Student: How does a nanobody grip a site where exposed strand backbone and nonpolar side chains lie among charged residues? The target is the cyanophycin synthase-like N-terminal domain-containing protein from Berryella wangjianweii.

Target sequence: MQAGDPRQSRFQVRRIRIRADRLECTVCVPCPELRRTTPKIAQEALAMRPSLAHHACINERGRTFRAVLDDTATPHLFEHFVVDCQVRRAHDAHRTFVGTTCWICEREGLALVELSFADDLQALDAVREAAGLMNELLGRCCS

Starting nanobody: DVQLVESGGGLVQPGGSLRLSCAASESISRIFIMAWYRQGPGEQRELVAVIASSGNANYADSVKGRFTISRDNAKNMVYLLMSNLRPEDTAVYYCNRGGFGPWGQGTQVTVSS

Tutor: It must cover the nonpolar surface without leaving polar groups unpartnered. All structures and binding effects here are computed, not measured. Numbering runs sequentially along each chain, not by an antibody scheme, and mutations are always in the binder.

Student: What do Arg30→Asn, Ala52→Asp and Gly98→Lys do together?

Tutor: Predicted affinity decreases, and no reliable pose emerges. In CDR1, Arg30 hydrogen-bonds to the backbone of target Trp103 and Ile104 and rests against both. In CDR2, Ala52 lies against target Glu60, which could repel an aspartate. Gly98 in CDR3 only grazes target Ile58. Any of the three mutations could be responsible.

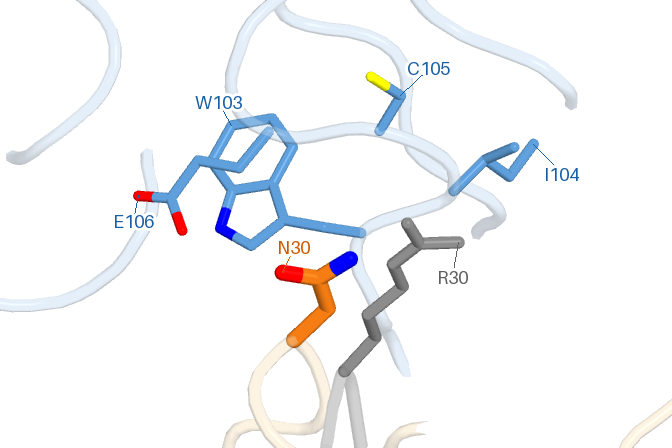
Arg30→Asn near target Trp103, Ile104 and Glu106, with the old side chain gray, the new one orange and target residues blue. Here and below, any dashes link polar atoms that lie close in one sampled model; a bond that most other predictions lack is treated as absent in the text.

Student: And Ile33→Val with Asn58→Pro?

Tutor: This pair lowers predicted affinity and leaves the placement uncertain. Ile33 in CDR1 meets target Asn59, and Asn58 in CDR2 meets target Glu60. Valine may fall short, or proline may distort the backbone.

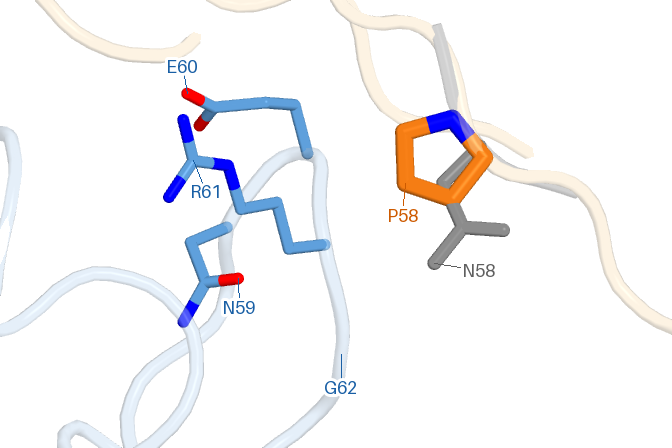
Asn58→Pro overlaid on the earlier pose, near target Asn59 to Gly62.

Student: What about Arg30→Asn, Ile33→Leu and Phe100→Arg?

Tutor: Predicted affinity decreases, with no dependable pose. Besides altering two CDR1 contacts, this removes a CDR3 ring that nestles against target Arg22, Val98, Gly99, Thr100 and Glu114. Arginine might put charge where a nonpolar group fits better.

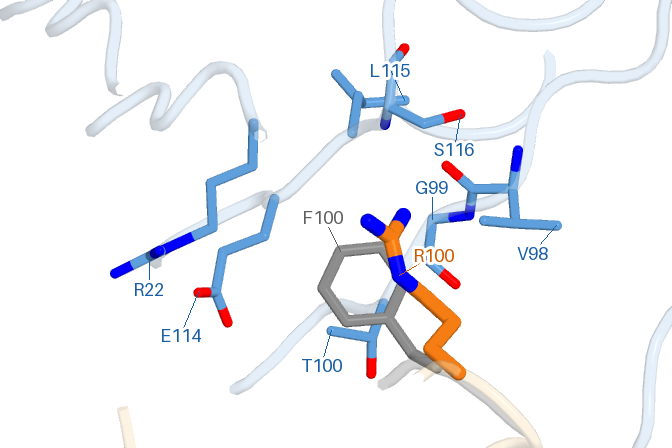
Phe100→Arg overlaid on the earlier pose, near target Arg22, Val98, Thr100 and Glu114.

Student: Asn58→Gly with Arg97→Ala?

Tutor: The result is a decrease in predicted affinity and an unresolved pose. The side chains removed are Asn58, which touches target Glu60, and CDR3's Arg97, which forms a salt bridge with target Glu114. Either loss could matter.

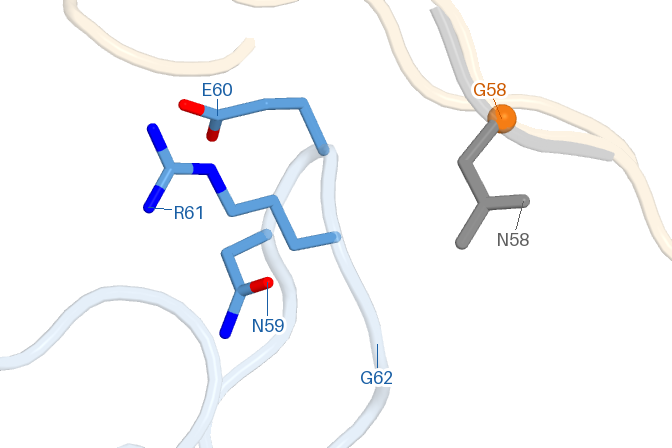
Asn58→Gly overlaid on the earlier pose, near target Asn59 to Gly62.

Student: How do Ala57→His and Asn58→Glu fare?

Tutor: Predicted affinity falls without a credible pose, so the starting sequence remains the working design. Ala57 only brushes target Glu60, while Asn58 lies against it. A glutamate there could bring two negative charges together.

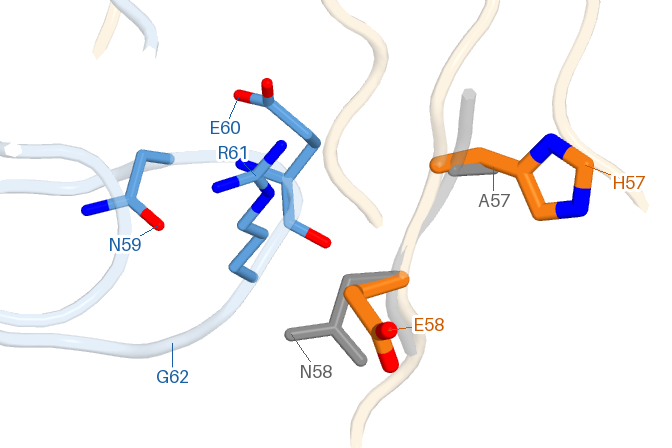
Asn58→Glu and Ala57→His overlaid on the earlier pose, near target Asn59 to Gly62.

Student: What happens with Asn56→Ile and Gly101→Pro?

Tutor: Predicted affinity increases greatly, and this becomes the working design. Ile56 rests on target Glu60, as the asparagine did. Pro101 skims target Val98, where glycine had no steady contact, and binder Phe100 now also reaches target Leu115. Proline may stiffen CDR3 and seat that ring, though this mutant cannot separate the two mutations.

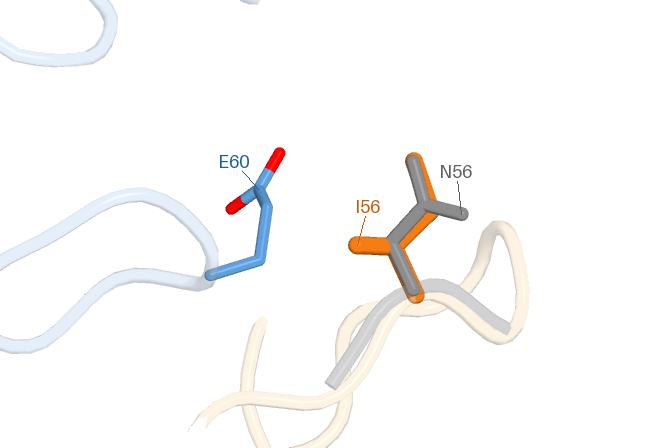
Asn56→Ile beside target Glu60.

Student: And Phe32→Leu with Asn58→Lys?

Tutor: Predicted affinity increases, and both carry forward. In CDR1, Leu32 keeps the ring's contacts with target Ala73, His76 and Thr101 but gives up Cys102 and Trp103. Lys58 loses a hydrogen bond to the backbone of target Glu60, yet extends along Glu60, Arg61 and Gly62. A smaller residue at 32 may fit more easily, or lysine may suit the nearby acid.

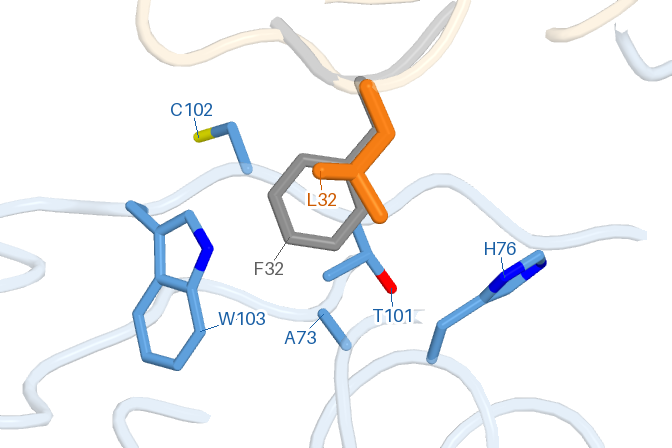
Phe32→Leu among target Ala73, His76, Thr101, Cys102 and Trp103.

Student: What about Arg30→Lys and Ile56→Leu?

Tutor: They raise predicted affinity and join the working design. Lys30 keeps the backbone hydrogen bond with target Trp103 and trades arginine's contacts with target Ile104 for a salt bridge to Glu106. Leu56 still lies on target Glu60. The new charge pair is a plausible explanation, but it is not isolated.

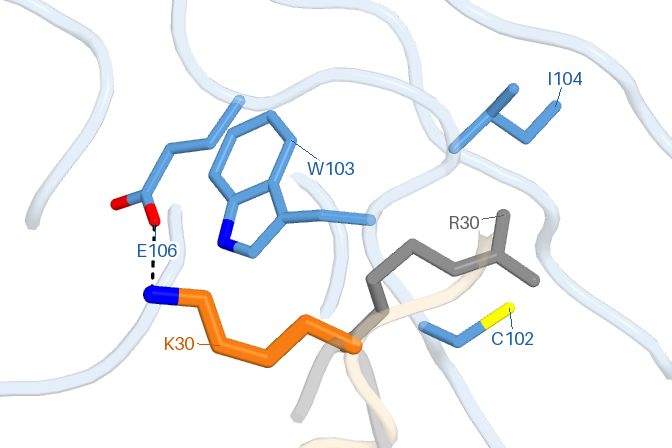
Arg30→Lys near target Trp103, Ile104 and Glu106.

Student: Leu56→Arg with Ala57→Arg?

Tutor: Predicted affinity decreases sharply, and the nanobody sits differently. Both old residues lie by target Glu60. In the new pose, Arg56 instead pairs with target Glu114 while pressing against the like-charged Arg22, and Arg57 finds no steady partner. A new salt bridge need not make up for a changed pose.

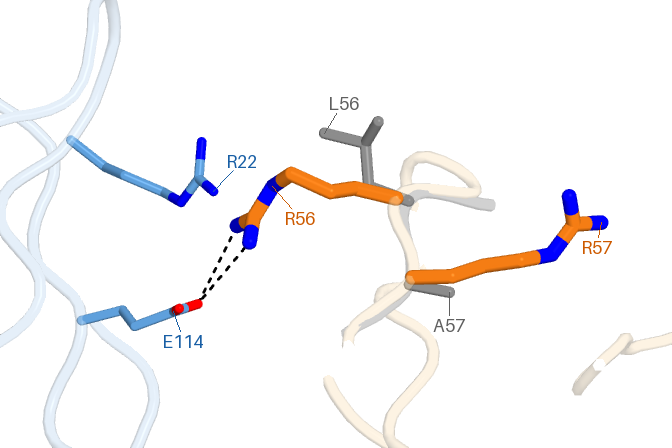
Leu56→Arg and Ala57→Arg near target Arg22 and Glu114, with the old binder overlaid on the new pose.

Student: How about Leu32→Phe and Phe100→Tyr?

Tutor: There is a large decrease in predicted affinity, with no trustworthy pose. In the working design, Leu32 also makes a backbone hydrogen bond with target Thr101, which a bulkier side chain might disturb. Tyrosine adds a hydroxyl to the ring lying against target Val98 and Leu115, where it may lack room or a partner.

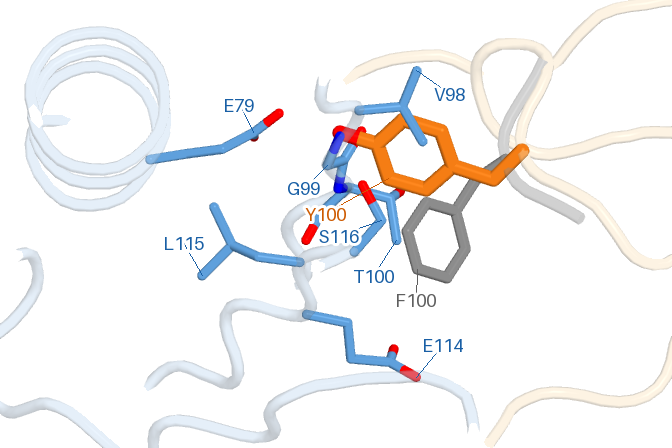
Phe100→Tyr overlaid on the earlier pose, near target Val98, Glu114 and Leu115.

Student: What do Ser29→Phe, Leu56→Asn and Lys58→Asn give?

Tutor: An increase in predicted affinity, so all three are kept. In CDR1, Ser29 touches target Cys102, while Phe29 also covers Ile104, plausibly burying more nonpolar surface. Positions 56 and 58 regain their starting asparagines, both against target Glu60, and 58 lets go of target Arg61 and Gly62. This suggests the earlier mutations at those two positions are dispensable.

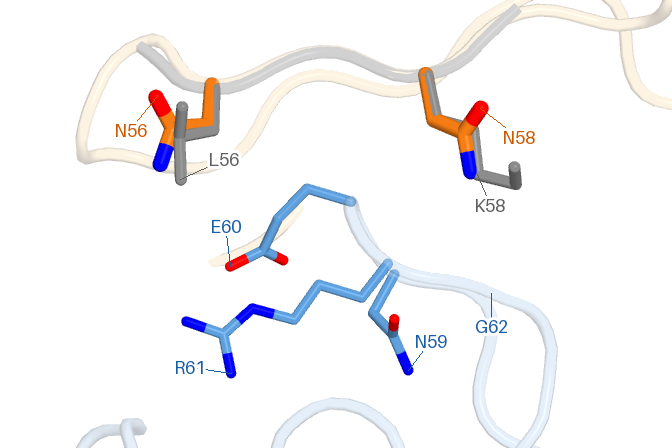
Lys58→Asn and Leu56→Asn near target Asn59 to Gly62.

Student: And Lys30→Gln with Ala52→Tyr?

Tutor: Predicted affinity drops steeply, and the pose is undetermined. Neutral glutamine cannot reproduce the salt bridge from Lys30 to target Glu106. Tyrosine may also be too large for the spot where Ala52 meets target Glu60.

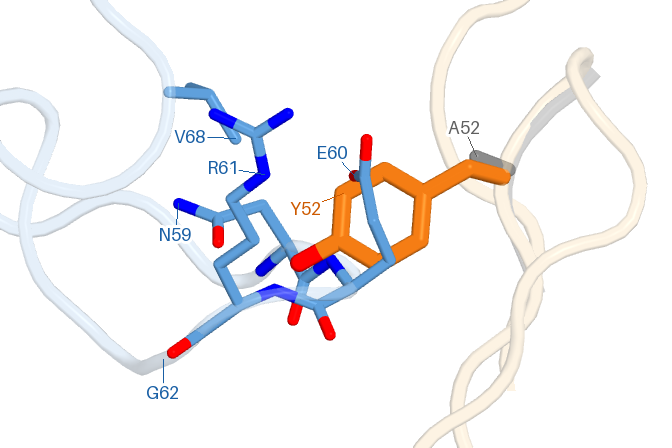
Ala52→Tyr overlaid on the earlier pose, near target Asn59, Glu60 and Val68.

Student: Leu32→Phe with Pro101→Glu?

Tutor: Predicted affinity decreases greatly, leaving no convincing pose. Glutamate removes proline's rigidity and puts charge near target Val98. The ring may crowd the place Leu32 occupies beside target Ala73, His76 and Thr101, although earlier designs accommodate Phe32, so it cannot simply take the blame.

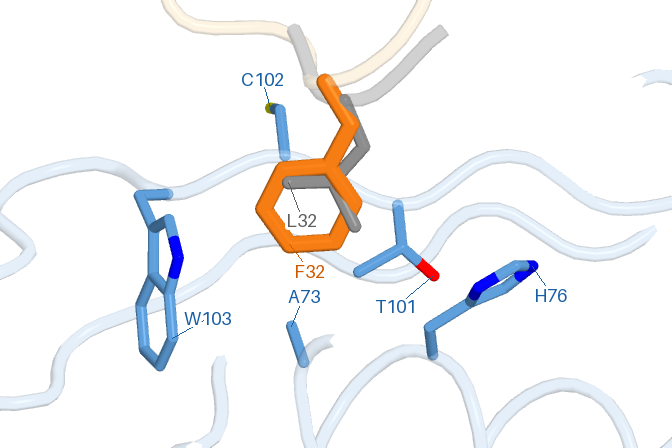
Leu32→Phe among target Ala73, His76, Thr101, Cys102 and Trp103.

Student: What about Leu32→Asn and Gly98→Leu?

Tutor: These bring a large decrease in predicted affinity and no clear placement. Asparagine makes the nonpolar contact with target Ala73, His76 and Thr101 polar. Leucine adds bulk at 98, where glycine just reaches target Ile58 and space may be scarce.

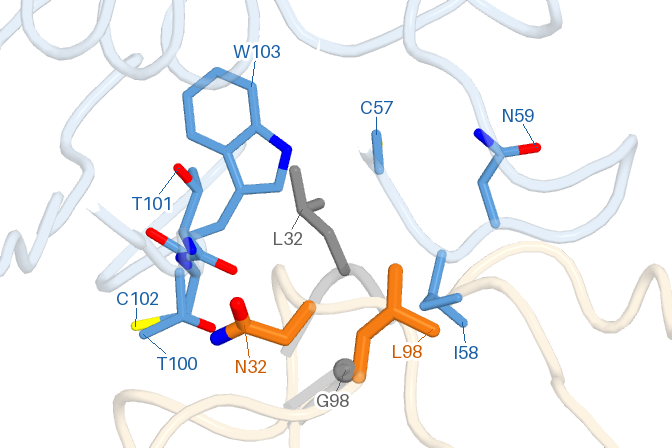
Leu32→Asn and Gly98→Leu overlaid on the earlier pose, near target Ile58 and Thr100 to Trp103.

Student: And Ile28→Leu with Gly98→Asn?

Tutor: Predicted affinity falls a long way, with no reliable pose. Ile28 in CDR1 only grazes target Ile104, as Gly98 does target Ile58, so lost contacts explain little. Every replacement of Gly98 accompanies a decrease, suggesting a need for its small size or backbone freedom, though none is tested alone.

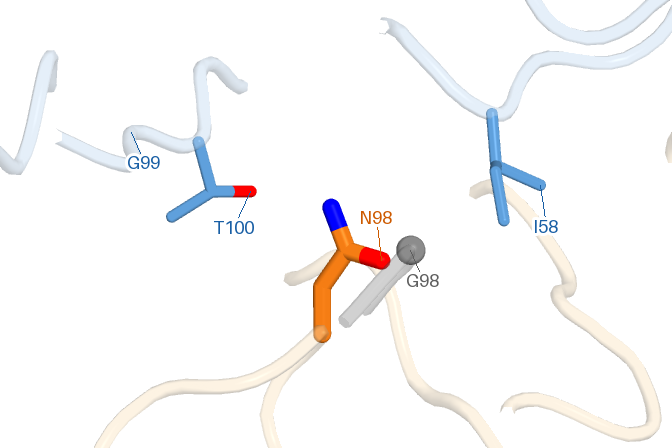
Gly98→Asn near target Ile58, Gly99 and Thr100.

Student: Which design comes out best overall?

Tutor: The working design, with Ser29→Phe, Arg30→Lys, Phe32→Leu and Gly101→Pro. Its predicted affinity is far above the starting design's, and its interface is modelled with confidence.

Final nanobody: DVQLVESGGGLVQPGGSLRLSCAASESIFKILIMAWYRQGPGEQRELVAVIASSGNANYADSVKGRFTISRDNAKNMVYLLMSNLRPEDTAVYYCNRGGFPPWGQGTQVTVSS

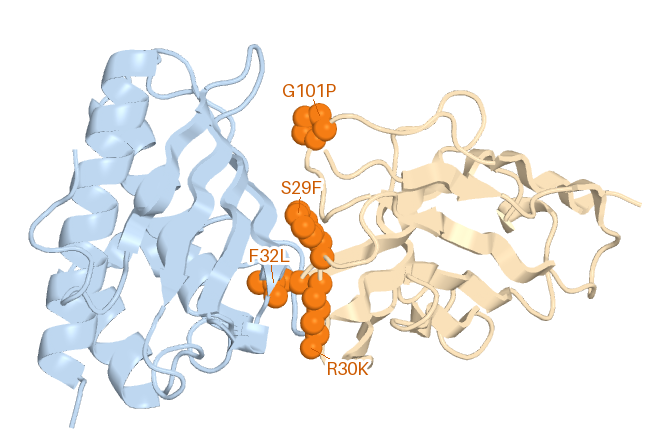
The final complex, with the target pale blue, the binder pale orange and side chains that differ from the start as orange spheres.

Student: So what does this target want from a binder?

Tutor: The predictions favor a CDR1 that hydrogen-bonds to the backbone of target Thr101 and Trp103. They favor an aromatic residue at binder position 29 over target Cys102 and Ile104, lysine at 30 for target Glu106, and a medium nonpolar side chain at 32. In CDR3, they favor Arg97 paired with target Glu114, glycine at 98, and phenylalanine at 100 against target Val98 and Leu115, followed by proline.

Binder Ile33, Leu47 and Val50 cover target Ile58 and Asn59, while small Ala52 and neutral asparagines at 56 and 58 meet target Glu60. The predictions argue against acids near Glu60, paired arginines at 56 and 57, bulk at 52 or 98, and polar replacements at 32 or 100. Each preference is an inference, since every mutant combines mutations.